The target is the probable endopeptidase Spr from Enterobacteriaceae.

Target sequence: MPAGKACVTASAAAPRKGIDCSAFVQRTFREQFGLELPRSTSEQQDSGKSISRSQLRTGDLVLFRAGSTGRHVGIYIGNDQFVHASTSSGVTISSMNEPYWKKRYNEARRVLSRS

Starting binder sequence: MTLEELKEKFKEFFREFRKNLESEKDFQEFIKQADKYMEEIKKFAKEDPEEVKEFVEEILLSIAILAAYLAEVLARRQ

Co-folded model of the target and the binder:
Amino acid sequence: MPAGKACVTASAAAPRKGIDCSAFVQRTFREQFGLELPRSTSEQQDSGKSISRSQLRTGDLVLFRAGSTGRHVGIYIGNDQFVHASTSSGVTISSMNEPYWKKRYNEARRVLSRS
Amino acid sequence: MTLEELKEKFKEFFREFRKNLESEKDFQEFIKQADKYMEEIKKFAKEDPEEVKEFVEEILLSIAILAAYLAEVLARRQ
Repeated sequence: MPAGKACVTASAAAPRKGIDCSAFVQRTFREQFGLELPRSTSEQQDSGKSISRSQLRTGDLVLFRAGSTGRHVGIYIGNDQFVHASTSSGVTISSMNEPYWKKRYNEARRVLSRS
Repeated sequence: MTLEELKEKFKEFFREFRKNLESEKDFQEFIKQADKYMEEIKKFAKEDPEEVKEFVEEILLSIAILAAYLAEVLARRQ
């Protein structure tokens, strides 16, 4: 069976229900690689290999002490930037050097390993 | 150029870029070009604000997708 149109269905929408941060990460990696990351941010925080701030590279997960649960996750895209989603804001790029995110930075994880 | 033509141009650009993505430098060039697409798209914001918002989010999602893809490309090389 050929793959159909695999759409990432991040609806822009609705003030009702956007995609939350860990769901965005989970869907990104699942859809691109079949890699099933855990659904929750706290479990994603324990996934893969711990990466120091100086060793970050594109595709690493970056975690912050933010949001209503105290945990927030995004995907590092280089140049101290990350792409992430929230149910209230939708998908956006933010800088790790902005005071809000800098103050709340926790750790990074690399979930794709060499094989 | 119409909004629909611009959207189709970006989708083709994404597909071609993914085929040739080998390095962080390539990925940063993608982001630079994606920014240009977002600038062009926003020129339609007064006529089609919801469609512009939706496509801007699609571009941002494409950036996330390519970031994950590059991570795998680099992991397989090392």

All structures and outcomes here are computed by a structural model, so they are plausible predictions that no experiment has checked.

## Round 1

What does L74D, in the binder's third helix, do to the starting design?

The predicted effect is positive, and this variant becomes the baseline, the best design so far. Neither leucine nor aspartate holds a steady contact with the target here, although the binder's neighboring A75 now rests against target L112. The contacts do not clearly explain the gain.

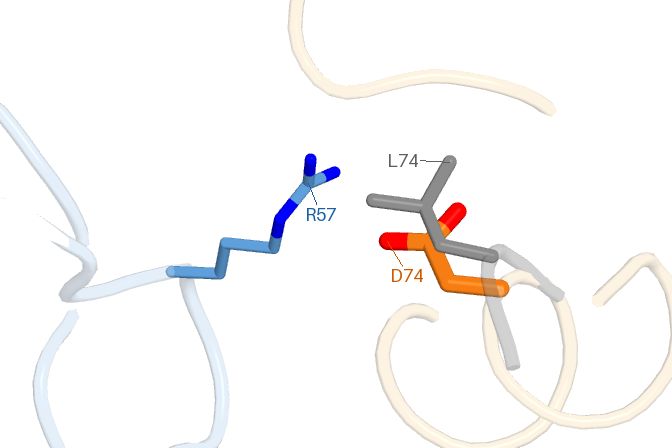
L74D near target R57, with the old side chain in gray, the new one in orange and the target's residues in blue. Throughout, dashed lines are the polar contacts of just the one model drawn; the discussion ignores those that don't recur across predictions.

## Round 2

How does the baseline respond to I63L and A67R, both in helix 3?

The result is a large predicted loss, and the model can no longer place the binder reliably. Binder I63 lay against target I77, while A67 just brushed target T58, G59 and I75 through I77. Arginine may be too long for so enclosed a spot, though I63L could also contribute.

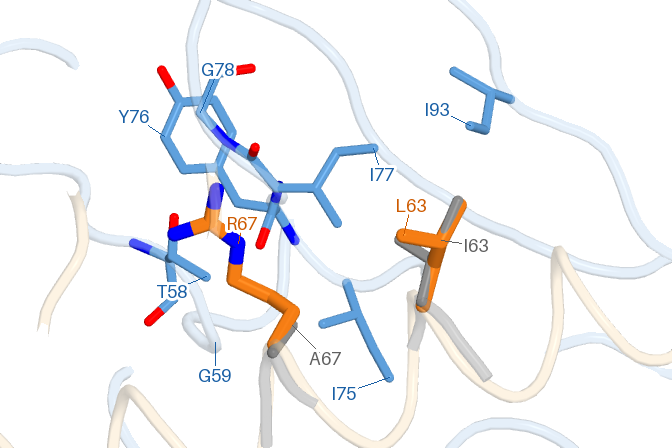
A67R and I63L, laid onto the earlier design's pose, with target T58, G59, I75 through G78 and I93.

## Round 3

What happens when K11D in helix 1 joins A68D and A75I in helix 3?

This design is expected to be a much weaker binder, and its position on the target is uncertain. Binder K11 had no lasting contact, A75 lay against target L112 and S113, and A68 against target F29 and F33. A charge pressed against those aromatic rings is a plausible cause, but it is not tested alone.

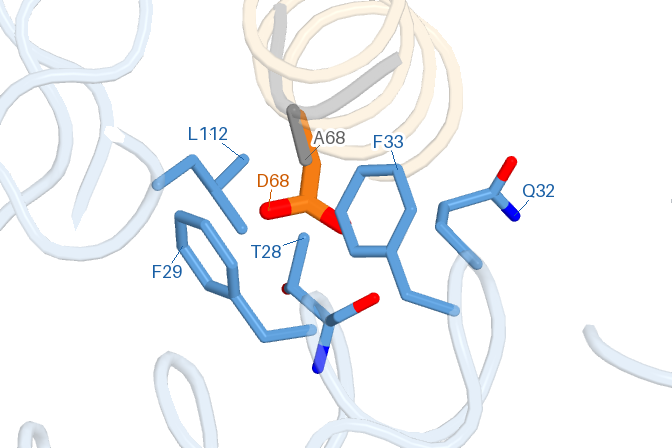
A68D, laid onto the earlier design's pose, with target T28, F29, Q32, F33 and L112.

## Round 4

How do two tyrosines fare, I31Y in helix 2 and A67Y in helix 3?

The predicted effect is strongly negative, and no dependable binding arrangement emerges. Binder I31 packed against target I77, which A67 also grazed. Large rings at these positions may crowd that patch, and either mutation could be responsible.

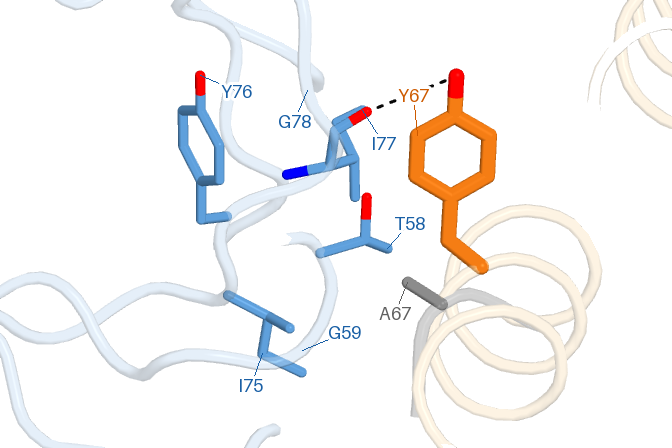
A67Y with target T58, G59 and I75 through G78.

## Round 5

What comes of pairing L61E with A68V in helix 3?

The pair gives a predicted gain and is carried into the baseline. Binder L61 lay against target F24, whereas E61 forms a salt bridge with target R27 and packs against target V91. Binder position 68 exchanges target F29 and F33 for T28, F29 and Q32, and binder A75 lets go of target L112. The charge pairing and a slightly fuller nonpolar side chain may both help.

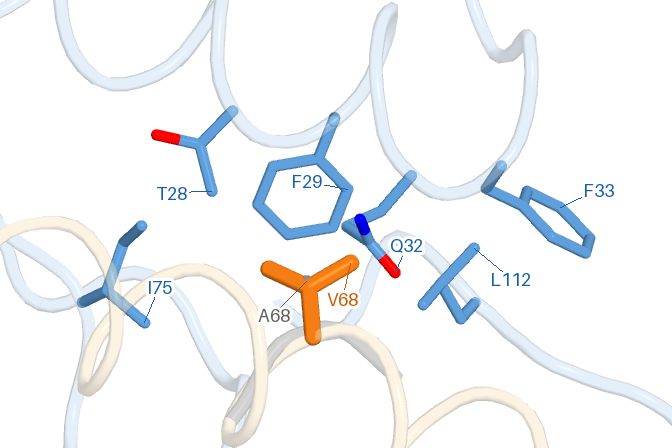
A68V with target T28, F29, Q32, F33, I75 and L112.

## Round 6

Where do Y69R, A71D and E72G, all in helix 3, leave the design?

It is a poorer predicted binder. Position 69 trades a faint touch on target Q32 for one on F33. Binder E72 packed against target F33, but glycine only grazes F33 and L112, and tends to destabilize helices. Binder A71 lightly met target T58, G59 and L112. Aspartate packs against G59 and L112 and forms a salt bridge with target R57, but sits near the like-charged target D60.

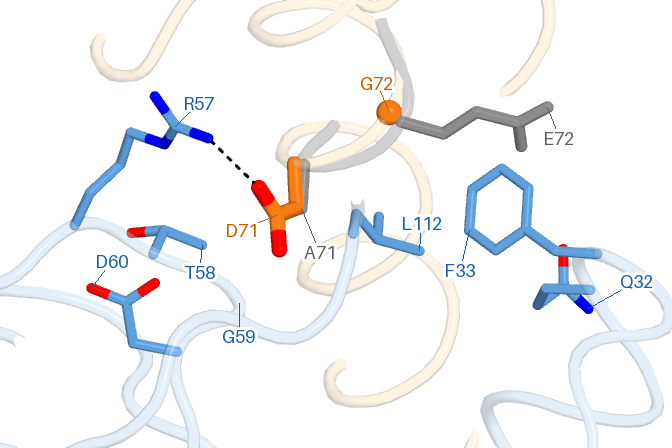
A71D and E72G with target Q32, F33, R57 through D60 and L112.

## Round 7

What is the effect of F17Y in helix 1 with L60K and A71D in helix 3?

Together they give a predicted loss. Binder position 17 has no stable contact either way. Binder K60 keeps leucine's packing against target V91 and I93 and adds T92. Binder D71 again pairs with target R57 while lying near target D60, and binder E61 leaves target V91 and comes close to target E31. Repulsion between these acidic groups may outweigh the added contacts.

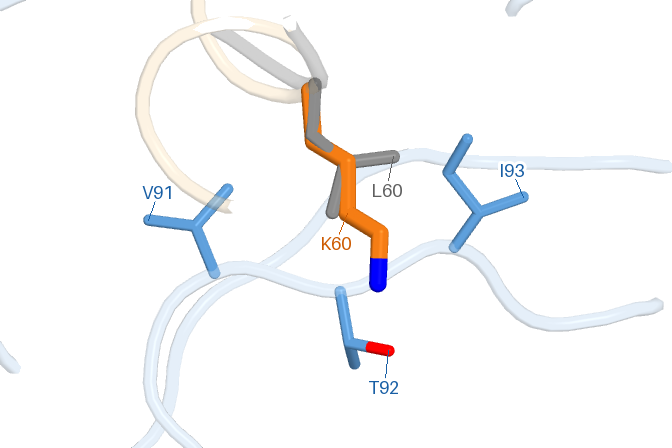
L60K with target V91, T92 and I93.

## Round 8

What does A71D do by itself?

It is expected to make a much weaker binder, and here the mutation is isolated. Binder D71 bridges to target R57 and packs against L112, while binder E61 loses its contact with target V91. The nearby negative charge of target D60 probably costs more than the salt bridge repays.

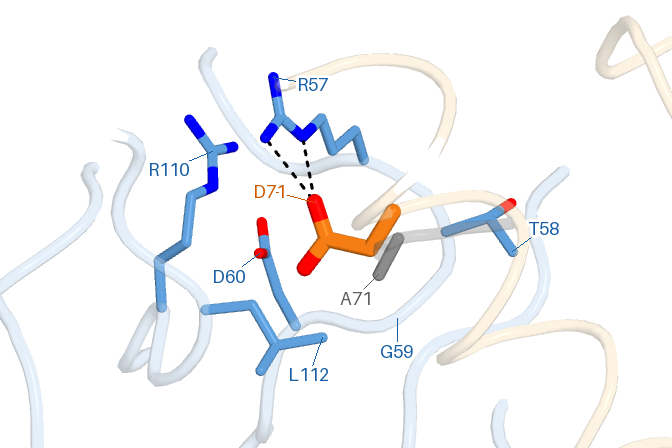
A71D with target R57 through D60, R110 and L112.

## Round 9

How does F27R in helix 2 combine with A67T in helix 3?

The outcome is a large predicted loss. Binder F27 packed against target T58 and I77. Arginine keeps T58 and hydrogen bonds to the I77 backbone, while binder T67 presses on both residues and binder L60 adds target T92. However, the hydrogen bonds from binder E24 to target T58, and from binder Q28 to target N79 and the I77 backbone, disappear. Either mutation may have nudged helix 2 out of place.

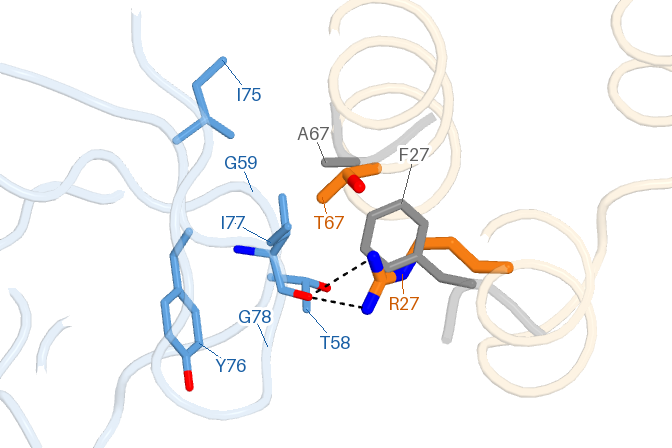
A67T and F27R with target T58, G59 and I75 through G78.

## Round 10

What follows from F27K together with E61L, which restores the starting leucine?

The variant is a far poorer predicted binder, with no trustworthy placement on the target. It gives up the salt bridge from binder E61 to target R27 and puts a charge where binder F27 covered target T58 and I77. Earlier designs bound in the model with leucine at 61, so the lysine is the likelier source of the disruption.

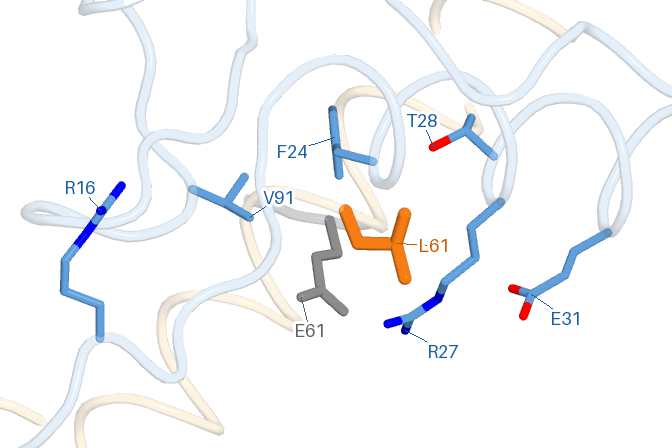
E61L with target R16, F24, R27, T28, E31 and V91.

## Round 11

What do L60K, I65L and Y69R do together in helix 3?

The design is expected to be a stronger binder, and all three mutations join the baseline. Binder K60 spans target V91, T92 and I93, presumably using the nonpolar stem of lysine. Binder position 65 shifts from target Q32 to T28, which binder V68 releases, and binder R69 packs against Q32 where tyrosine only grazed it. Binder A75 and Q78 also gain target L112 and R114, respectively. L60K and Y69R appeared earlier in predicted losses, but always alongside A71D. No single mutation can be credited here.

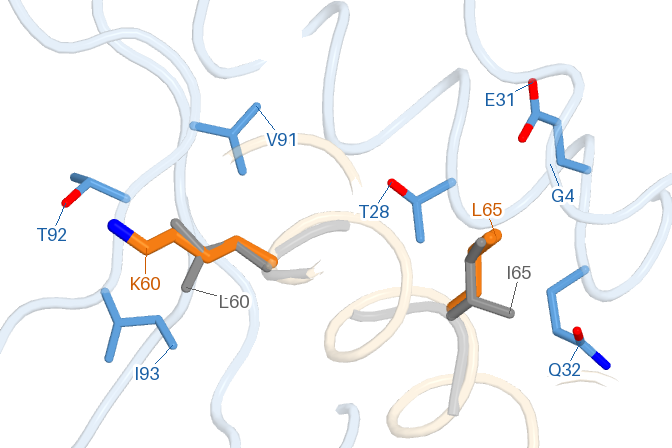
L60K and I65L with target T28, E31, Q32 and V91 through I93.

## Round 12

How does this baseline take S23N in a loop, plus E57D and A71D in helix 3?

The predicted effect is negative. Binder position 23 makes no steady contact either way, and position 57 goes from skimming target S89 through V91 to packing against target R16 and V91. Binder D71 once more sits near target D60. It also pairs with target R57, while binder D74 loses the salt bridge it makes to that arginine in the baseline, suggesting competition. Binder K60 loses target T92, and binder A75 loses target L112.

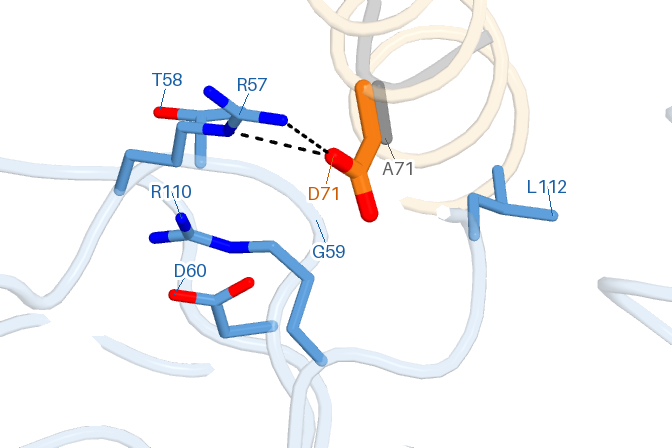
A71D with target R57 through D60, R110 and L112.

## Round 13

What do F27M in helix 2 and R69K in helix 3 change?

Predicted binding stays about level, and the baseline is kept. Binder M27 retains target T58 but not I77, K69 packs against target Q32 as arginine did, and binder Q78 stops packing against target R114. Both swaps preserve the side chain's general character, which may be why they are tolerated.

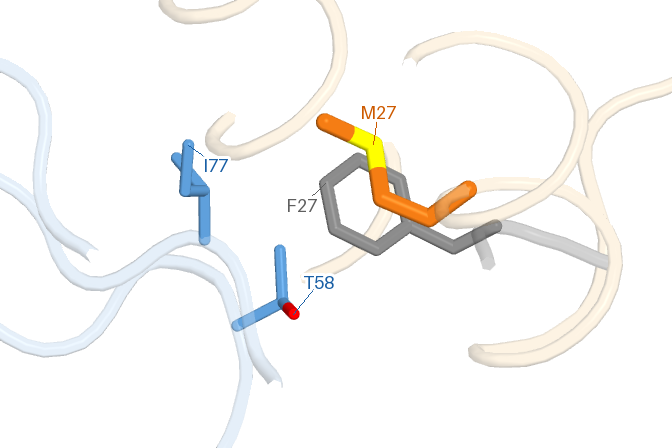
F27M with target T58 and I77.

## Round 14

What happens with R76A, near the end of helix 3?

The predicted effect is neutral, so the baseline stands. Neither side chain steadily touches the target, which fits a position that contributes little to the interface.

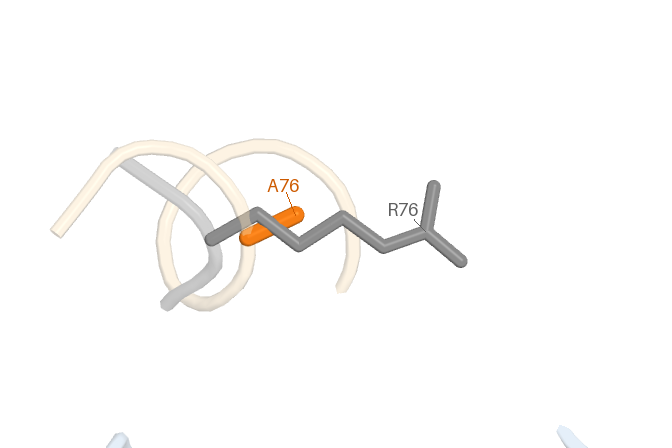
R76A, with no target residue close enough to be drawn.

## Round 15

How do E72L and R77Q in helix 3 affect the design?

They bring a large predicted loss. Binder L72 packs against target F33 as glutamate did, and position 77 has no steady contact before or after. Binder V68 gains target T28 and I75, but binder R18 and R69 lose their hold on target Q32, and binder D74 loses its salt bridge with target R57. The harm seems indirect, and the contacts do not show which mutation causes it.

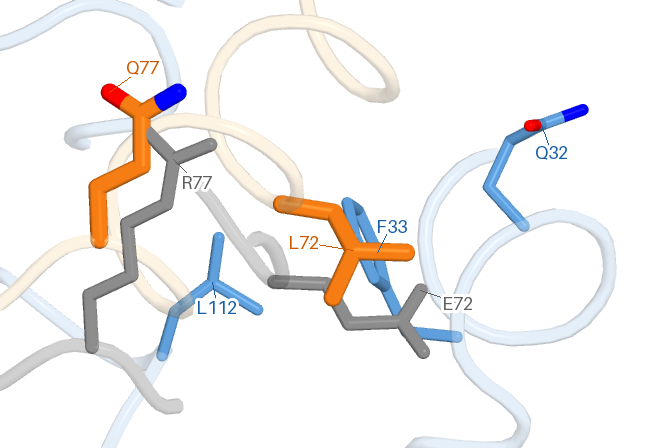
E72L and R77Q with target Q32, F33 and L112.

## Round 16

What results from E61W, A67H and E72N in helix 3?

This variant is expected to be a much weaker binder, and the model finds no convincing fit. Tryptophan cannot form binder E61's salt bridge with target R27, histidine adds bulk in the close quarters around binder A67, and asparagine shortens the side chain that lay against target F33. Any of these could contribute.

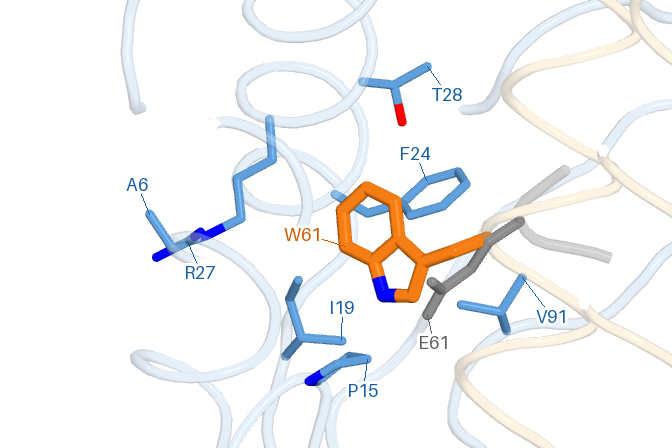
E61W with target A6, P15, I19, F24, R27, T28 and V91.

## What the predictions favor

The best design is the round 11 baseline, carrying L60K, L61E, I65L, A68V, Y69R and L74D. It is a far better predicted binder than the starting design, and its interface is modelled with confidence.

Final binder sequence: MTLEELKEKFKEFFREFRKNLESEKDFQEFIKQADKYMEEIKKFAKEDPEEVKEFVEEIKESIALLAVRLAEVDARRQ

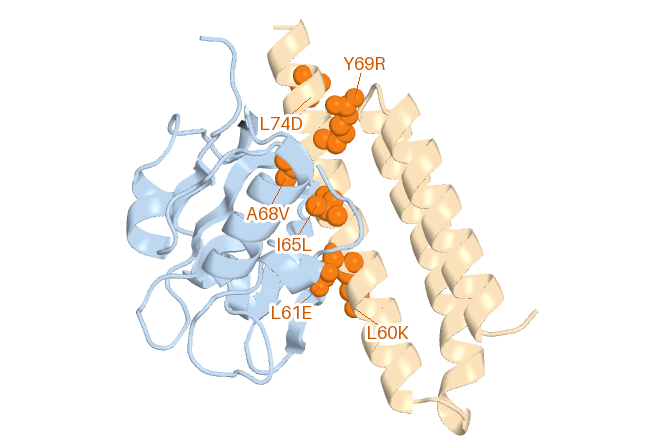
The whole final complex, with the target in pale blue, the binder in pale orange and the side chains that differ from the start as orange spheres.

The predictions favor nonpolar packing around target T58 and I77, supplied by binder F27, I31, I63 and L70, with methionine apparently tolerated at 27. Beside this patch, binder E24 and Q28 provide hydrogen bonds to target T58, I77 and N79. Along helix 3, small or medium nonpolar side chains suit binder positions 64, 65 and 68, facing target F24, V83, T28, F29 and Q32.

Charged binder residues complete the interface. K60 lies across target V91 through I93, E61 pairs with target R27, and D74 pairs with target R57. Arginine or lysine at 69 packs against target Q32, which binder R18 also hydrogen bonds, and binder E72 rests on target F33. At the binder's end, A75 and Q78 meet target L112 through R114.

The clearest thing to avoid is aspartate at binder position 71, beside target D60. The predictions also favor keeping alanine at 67 and glutamate at 72, and keeping charge away from 27 and 68, although those lessons come only from combined mutations.